# Changing a nanobody against a bacterial HEPN domain-containing protein

The target, a bacterial HEPN domain-containing protein: MDDLSRQWAERAQYDLDTADAMFKAERHLYVLFCCQQAVEKALKAVIVKKTGELPPRIHNLLRLAETAGMQSSEEQIDLFTKLSAYYIQTCYPEEIMAAGAGTTPELAREALGRTERTVKWVLSILQ

The starting nanobody, numbered sequentially like the target: QVQLVESGGGLVQPGRSLRLSCAASGYTISFLSAAWYRQAPGKQRELVASIGFSGSTKYADSVKGRFTISRDNGKNTVYLQMNSLKPEDTAVYYCNVGLGLYWGQGTQVTVSS

Structure prediction before any mutation:
Amino acid sequence: MDDLSRQWAERAQYDLDTADAMFKAERHLYVLFCCQQAVEKALKAVIVKKTGELPPRIHNLLRLAETAGMQSSEEQIDLFTKLSAYYIQTCYPEEIMAAGAGTTPELAREALGRTERTVKWVLSILQ
Amino acid sequence: QVQLVESGGGLVQPGRSLRLSCAASGYTISFLSAAWYRQAPGKQRELVASIGFSGSTKYADSVKGRFTISRDNGKNTVYLQMNSLKPEDTAVYYCNVGLGLYWGQGTQVTVSS
């Protein structure tokens, strides 16, 4: 299970690096998607570490944080809520067009910075 | 907002059985680990049994073979079946979900000859 937890953590970092690459490529909706994936995988790494079980098949970041036994701050709750909303929007074709139109470089930059700090905090729990 | 309500405690003679229930309201607990702890007067709270969100279980050595933890996600409830009760099992039993996040108020179990 330590190997599985580490694999989830490495994939979380990979998605975070991908989010940065998507920002540089001006694919700002995809920045948000990769941010959501990075947080999800970081939380799953903690779940595996603490429980020894395969992570649940859910994408709701607040639920995953609770599954990991983590108390989220108000700032983290705000980020998780926003990232989960963007993830849901990308699951529906009609929502993708609206979400893309509303995703600015400023929004993507803010999400990326908040996600980097949050992933670092989540993964620090593995220590 | 999670509310956990334990029930099923009481006074029983040694050798008898009790079934504790921990029902969650206003909140789905199927994705959370759950556990039963107990605390006797003057003693530290101790883990009795735990059950993961996928159904895996662990037991304290003092209760192995006598107690069974289970869950029914359809009823949003966690159970502790306590067989062959001993006076040493006398304690307040607490339900916990979320690896320490949420606790019930406790239910008294008294086993006396």

No measured affinities lie behind what follows; structures and binding outcomes alike are computed predictions.

## F31L + G55D

Assume F31L + G55D is introduced into the starting nanobody, our first reference. Is binding predicted to drop?

Result: Yes, sharply. In the reference, CDR1 Phe31 rests against target Pro56 and Ile58 and makes a backbone hydrogen bond to Thr67, while CDR2 Gly55 grazes target Glu53. The variant cannot be placed reliably, so lost packing and repulsion between acids are only possible causes. We keep the reference until a variant beats it.

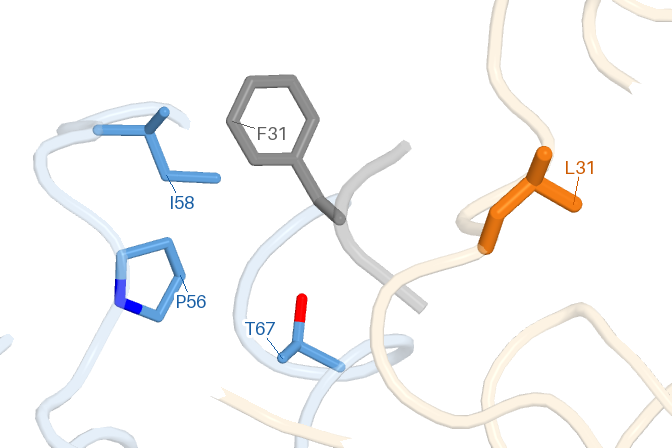
F31L overlaid on the reference pose, with the old side chain gray, the new one orange, and target Pro56, Ile58 and Thr67 blue. Here and below, any dashes link polar atoms that lie close in one sampled model; the discussion ignores those that don't recur across predictions.

## G52F + L99F

What does G52F + L99F do to the strength of the complex?

Result: It is predicted to weaken it greatly. The binder's Gly52 in CDR2 just reaches target Glu53, and its Leu99 in CDR3 lies against target Lys50 and Gly69. Either new ring might crowd the interface, but no dependable structure shows which.

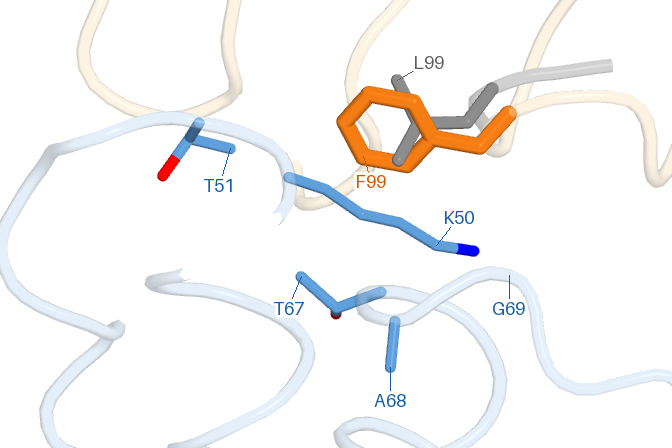
L99F beside target Lys50, Thr51 and Gly69.

## G52L + S54F

Would you call G52L + S54F a gain or a loss for binding?

Result: A large predicted loss, with no clear binding mode. Binder Ser54 in CDR2 holds target Glu53 through backbone and side-chain hydrogen bonds. Phenylalanine lacks its hydroxyl, and leucine adds bulk at nearby position 52, so either change could be responsible.

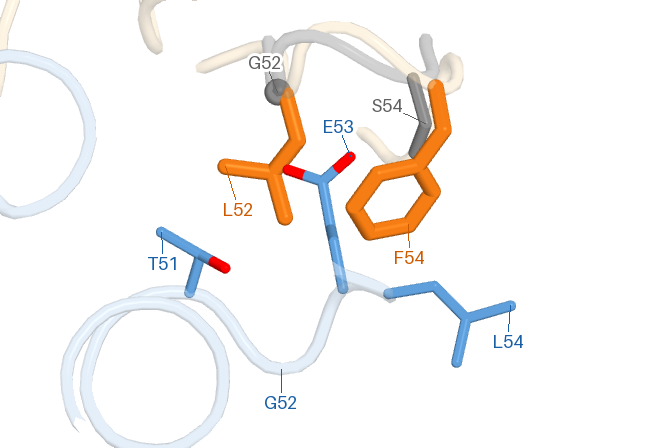
G52L + S54F overlaid on the reference pose near target Thr51, Glu53 and Leu54.

## S54D

Suppose we introduce S54D alone. Is binding expected to fall?

Result: Yes, steeply, and the modelled placement becomes uncertain. A serine that hydrogen-bonds to target Glu53 gives way to a carboxylate, which probably repels that glutamate.

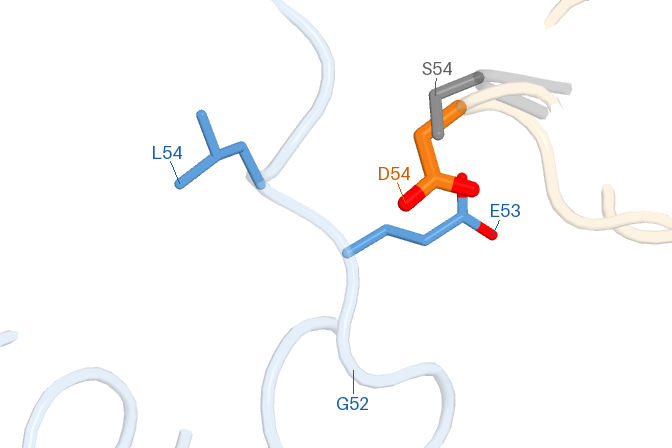
S54D overlaid on the reference pose near target Gly52, Glu53 and Leu54.

## S56R + Y102L

How does S56R + Y102L affect the complex?

Result: It weakens predicted binding. In CDR2, Ser56 only brushes target Glu53, whereas Arg56 hydrogen-bonds to the backbone of target Gly52. In CDR3, however, Tyr102's hydrogen bond to target Glu66 disappears, and leucine finds no lasting contact. That loss may outweigh the new bond.

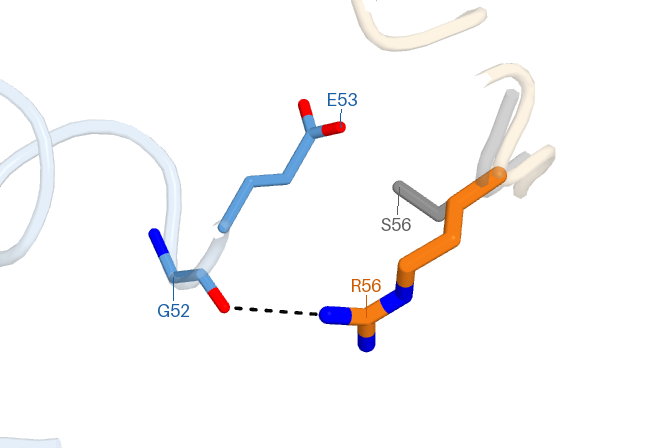
S56R beside target Gly52 and Glu53.

## G55Y

Is G55Y a gain or a loss, in your view?

Result: A predicted gain, and it becomes the reference. Binder Tyr55 has hardly any contact with target Glu53, just like the glycine, but neighbouring Ser54 now nestles against that glutamate. The benefit seems indirect, perhaps from making CDR2 less flexible.

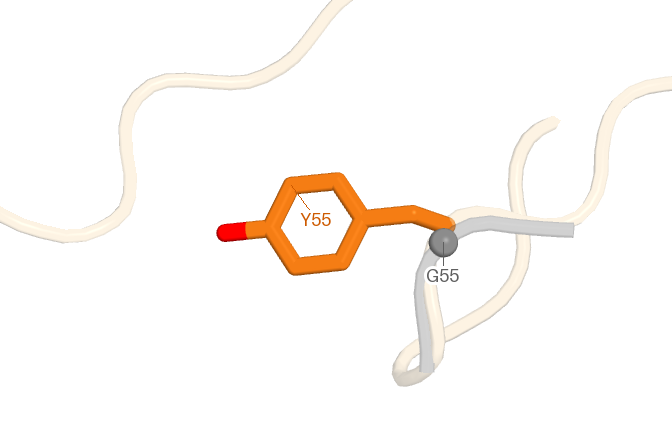
G55Y, with no target residue close enough to draw.

## Y27K + F31H

Assume Y27K + F31H is added in CDR1. Is binding predicted to drop?

Result: No, it is predicted to stay about level, and neither change is kept. Lys27 trades tyrosine's packing and hydrogen bond with target Glu66 for a salt bridge. Phe31 lies against target Arg63 in this reference. Histidine keeps that contact and the backbone bond to target Thr67, while also reaching Ile58 and hydrogen-bonding to Glu66. The changes may be neutral, or they may cancel.

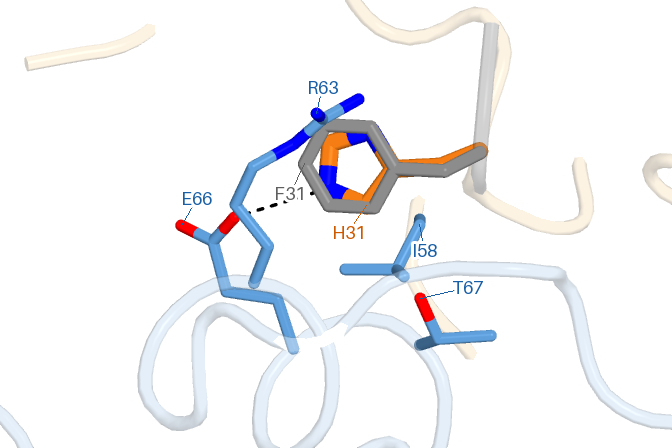
F31H among target Ile58, Arg63, Glu66 and Thr67.

## L101F

What does L101F do to binding strength?

Result: It lowers it greatly in the prediction, leaving no trustworthy pose. CDR3 Leu101 fits against target Glu66, Gly69 and Gln71. Phenylalanine is hydrophobic too, but its larger, flat ring probably suits this spot less well than a branched chain.

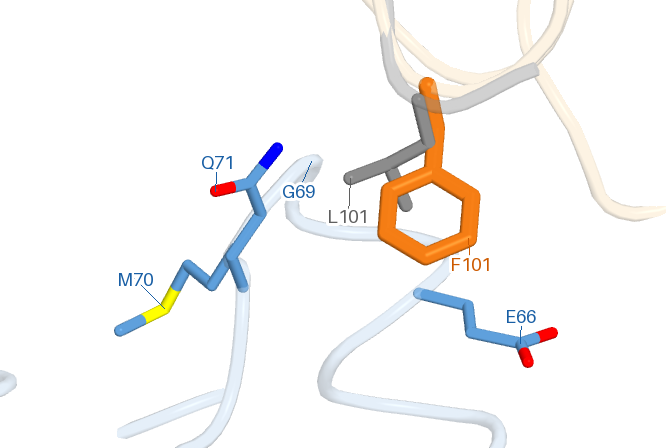
L101F beside target Glu66, Gly69, Met70 and Gln71.

## G52N + Y55W

Would you expect a gain or a loss from G52N + Y55W?

Result: A large computed loss, with the binder's placement unresolved. Binder Gly52 and Tyr55 merely skim target Glu53, so their contacts explain little. Position 52 may need glycine's small size or backbone freedom, though tryptophan could also be at fault.

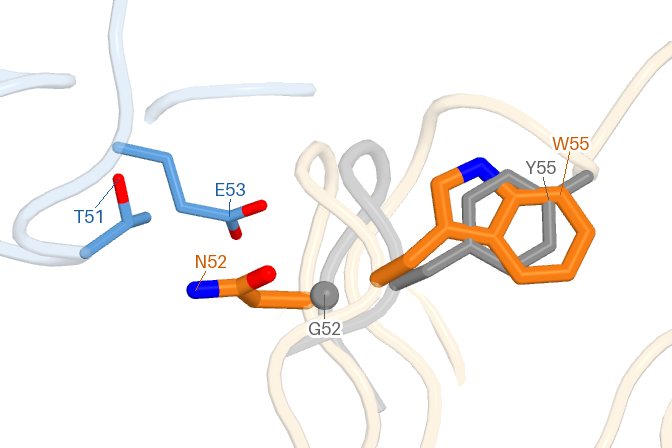
G52N + Y55W overlaid on the reference pose near target Thr51 and Glu53.

## F53L

Suppose we make F53L. Is binding predicted to decline?

Result: Yes, severely, and no convincing complex emerges. CDR2 Phe53 sits among target Ile47, Thr51, Glu53, Pro56 and Thr67, with a backbone hydrogen bond to Glu53. Leucine probably cannot cover this broad patch as the ring does.

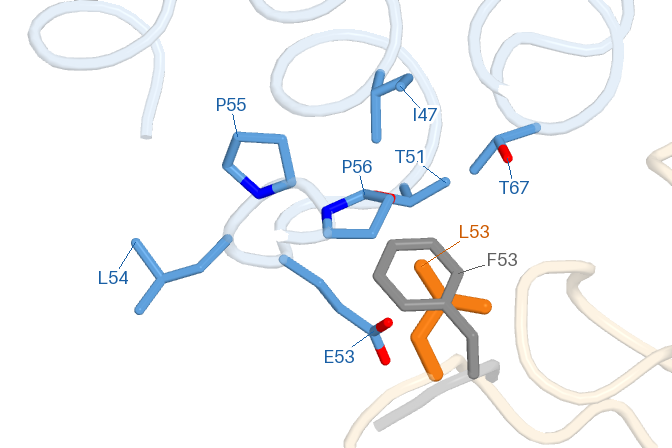
F53L among target Ile47, Thr51, Glu53, Pro56 and Thr67.

## F31H + S33T

What does F31H + S33T do to the strength of the complex?

Result: It is predicted to strengthen it, and both CDR1 changes join the reference. His31 retains phenylalanine's contacts with target Arg63 and Thr67, adding packing against Ile58 and hydrogen bonds to Arg63 and Glu66. A polar ring plausibly suits these charged neighbours. Binder Thr33, like serine, scarcely meets target Thr51 and Glu53, but we cannot separate the two contributions.

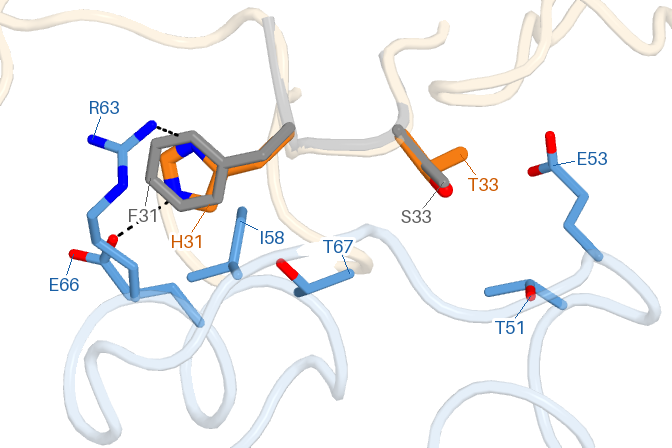
F31H + S33T with target Thr51, Glu53, Ile58, Arg63, Glu66 and Thr67.

## Y27K

Is Y27K on its own a gain or a loss?

Result: A predicted loss. Binder Tyr27 leans on target Glu66 and hydrogen-bonds to it, while lysine keeps the packing and forms a salt bridge. That bridge may not repay the cost of desolvating and ordering a flexible, charged chain. This also hints that the changes in Y27K + F31H offset each other.

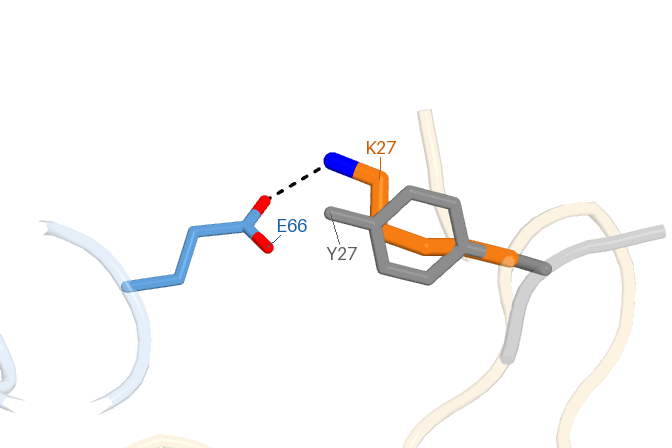
Y27K beside target Glu66.

## S54Y + G98N

Assume S54Y + G98N is introduced. Is binding expected to drop?

Result: Yes, by a wide margin, and the modelled pose is unreliable. Binder Ser54 touches and hydrogen-bonds to target Glu53, while CDR3 Gly98 lies at the fringe of target Glu66 and Gly69. Tyrosine may disrupt those bonds, or asparagine may distort CDR3.

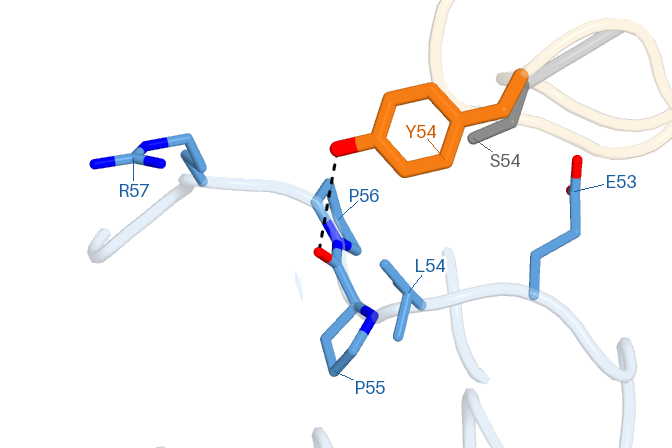
S54Y near target Glu53, Leu54, Pro55, Pro56 and Arg57.

## L99P

How does L99P affect binding strength?

Result: It is predicted to weaken it drastically, with no settled pose. Proline removes the side chain that meets target Lys50 and Gly69, and it constrains the CDR3 backbone. Either effect could matter.

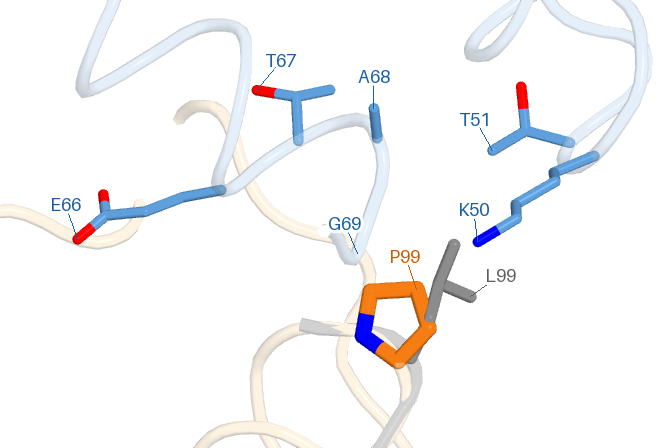
L99P near target Lys50, Thr67 and Gly69.

## G98I

Would you judge G98I a gain or a loss?

Result: A heavy predicted loss, and the variant cannot be positioned with confidence. Binder Gly98 hardly engages target Glu66 and Gly69, so lost contacts do not explain it. Glycine may allow a loop shape or close approach that isoleucine prevents.

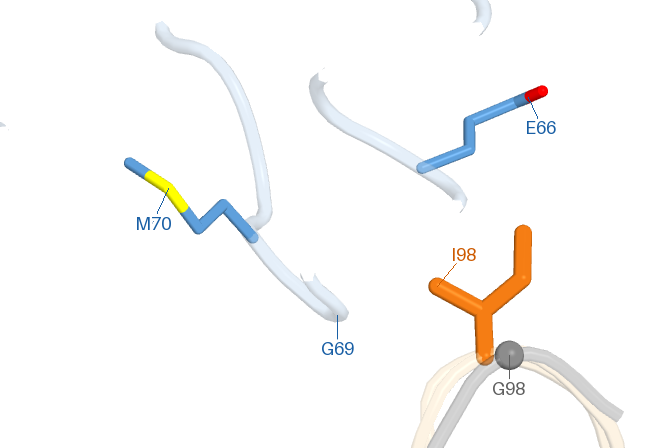
G98I overlaid on the reference pose near target Glu66, Gly69 and Met70.

## Y27H + S54Q

Suppose we add Y27H + S54Q. Is binding predicted to fall?

Result: No, it is predicted to rise, and this variant becomes the reference. His27 keeps tyrosine's hydrogen bond to target Glu66 without the packing. Gln54 gives up serine's side-chain bond to target Glu53, retains the backbone bond and packing, and hydrogen-bonds to the backbone of target Leu54.

Binder Tyr55 and Ser56 also gain backbone hydrogen bonds to target Glu53, and Ser56 adds one through its side chain. The longer, neutral glutamine may help CDR2 settle along the target loop, though neither change is tested alone.

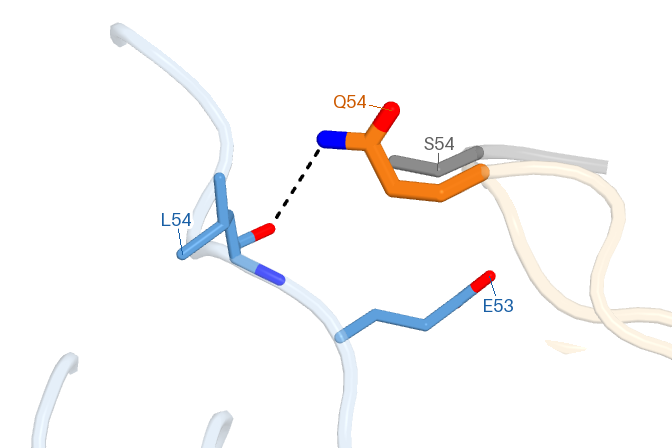
S54Q beside target Glu53 and Leu54.

## T28L + S56T

What does T28L + S56T do to the complex?

Result: Nothing notable in the prediction, so the reference stays. CDR1 Thr28 has only a marginal contact with target Arg63, and leucine has none that persists. Binder Thr56 preserves serine's hydrogen bonds and packing with target Glu53, consistent with their shared hydroxyl.

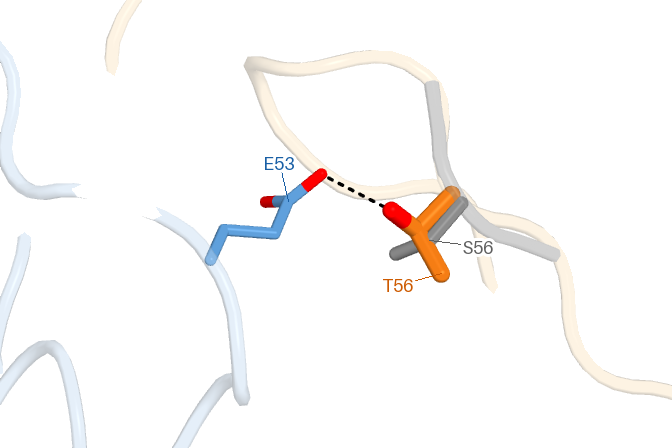
S56T beside target Glu53.

## Y102N

Is Y102N a gain or a loss, would you say?

Result: A predicted loss. Binder Tyr102 hydrogen-bonds to target Glu66, which asparagine seems too short to reach. Binder His27 loses its own bond to Glu66 as well, suggesting that the tyrosine helps organize this polar cluster.

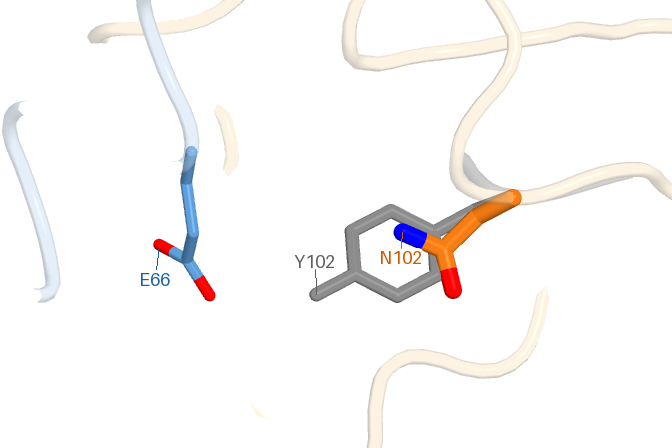
Y102N near target Glu66.

## H31L + Q54F

Assume H31L + Q54F is introduced. Is binding predicted to drop?

Result: Yes, greatly. Binder Leu31 keeps the contacts with target Ile58 and Thr67 and touches Pro56, but loses histidine's packing with Arg63 and bond to Glu66. Binder Phe54 stays on target Glu53, yet only rests against Leu54, where glutamine makes a hydrogen bond. Nonpolar contact seems a poor substitute for these bonds, though each change's share is unknown.

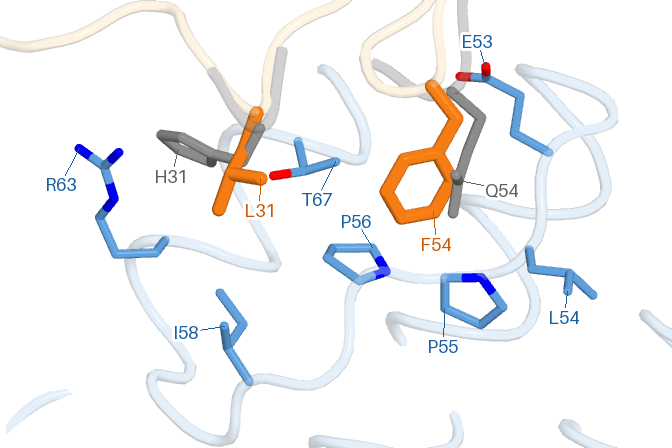
H31L + Q54F with target Glu53, Leu54, Pro56, Ile58, Arg63 and Thr67.

## What this target wants from a binder

The best design carries Y27H + F31H + S33T + S54Q + G55Y. It is predicted to bind far better than the start, with a confidently modelled interface.

Its sequence: QVQLVESGGGLVQPGRSLRLSCAASGHTISHLTAAWYRQAPGKQRELVASIGFQYSTKYADSVKGRFTISRDNGKNTVYLQMNSLKPEDTAVYYCNVGLGLYWGQGTQVTVSS

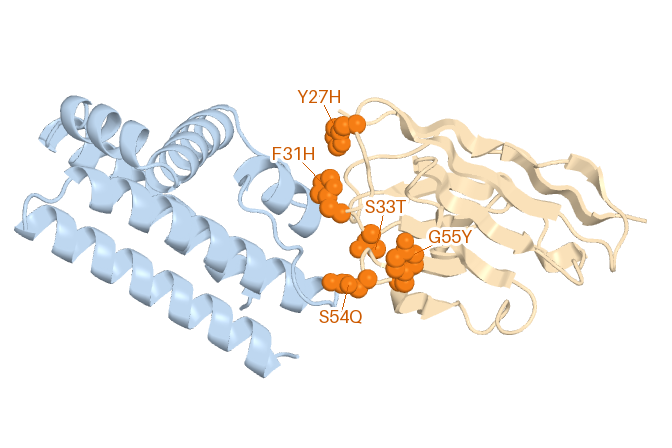
The final complex, with the target pale blue, the binder pale orange, and side chains that differ from the start as orange spheres.

The predictions favor hydrophobic side chains matched in shape to each site. The binder's aromatic Phe53 covers the patch around target Ile47, Pro56 and Thr67, while its branched Leu99 and Leu101 meet the surface around target Gly69. Exchanging leucine and phenylalanine is costly at both 53 and 101.

Around the target's glutamates, they favor hydrogen-bonding partners that can stay neutral. Binder His27, His31 and Tyr102 bond to target Glu66, with binder Leu32 resting against it. Binder Gln54, Tyr55 and Ser56 engage target Glu53, largely through backbone bonds, and threonine serves about as well at 56.

They disfavor an acid at binder position 54, lysine at 27, proline at 99 and shorter side chains at 102. Glycine appears best kept at 98. Replacing binder Gly52, placing leucine at 31 or putting an aromatic ring at 54 also looks risky, although that evidence comes only from paired changes.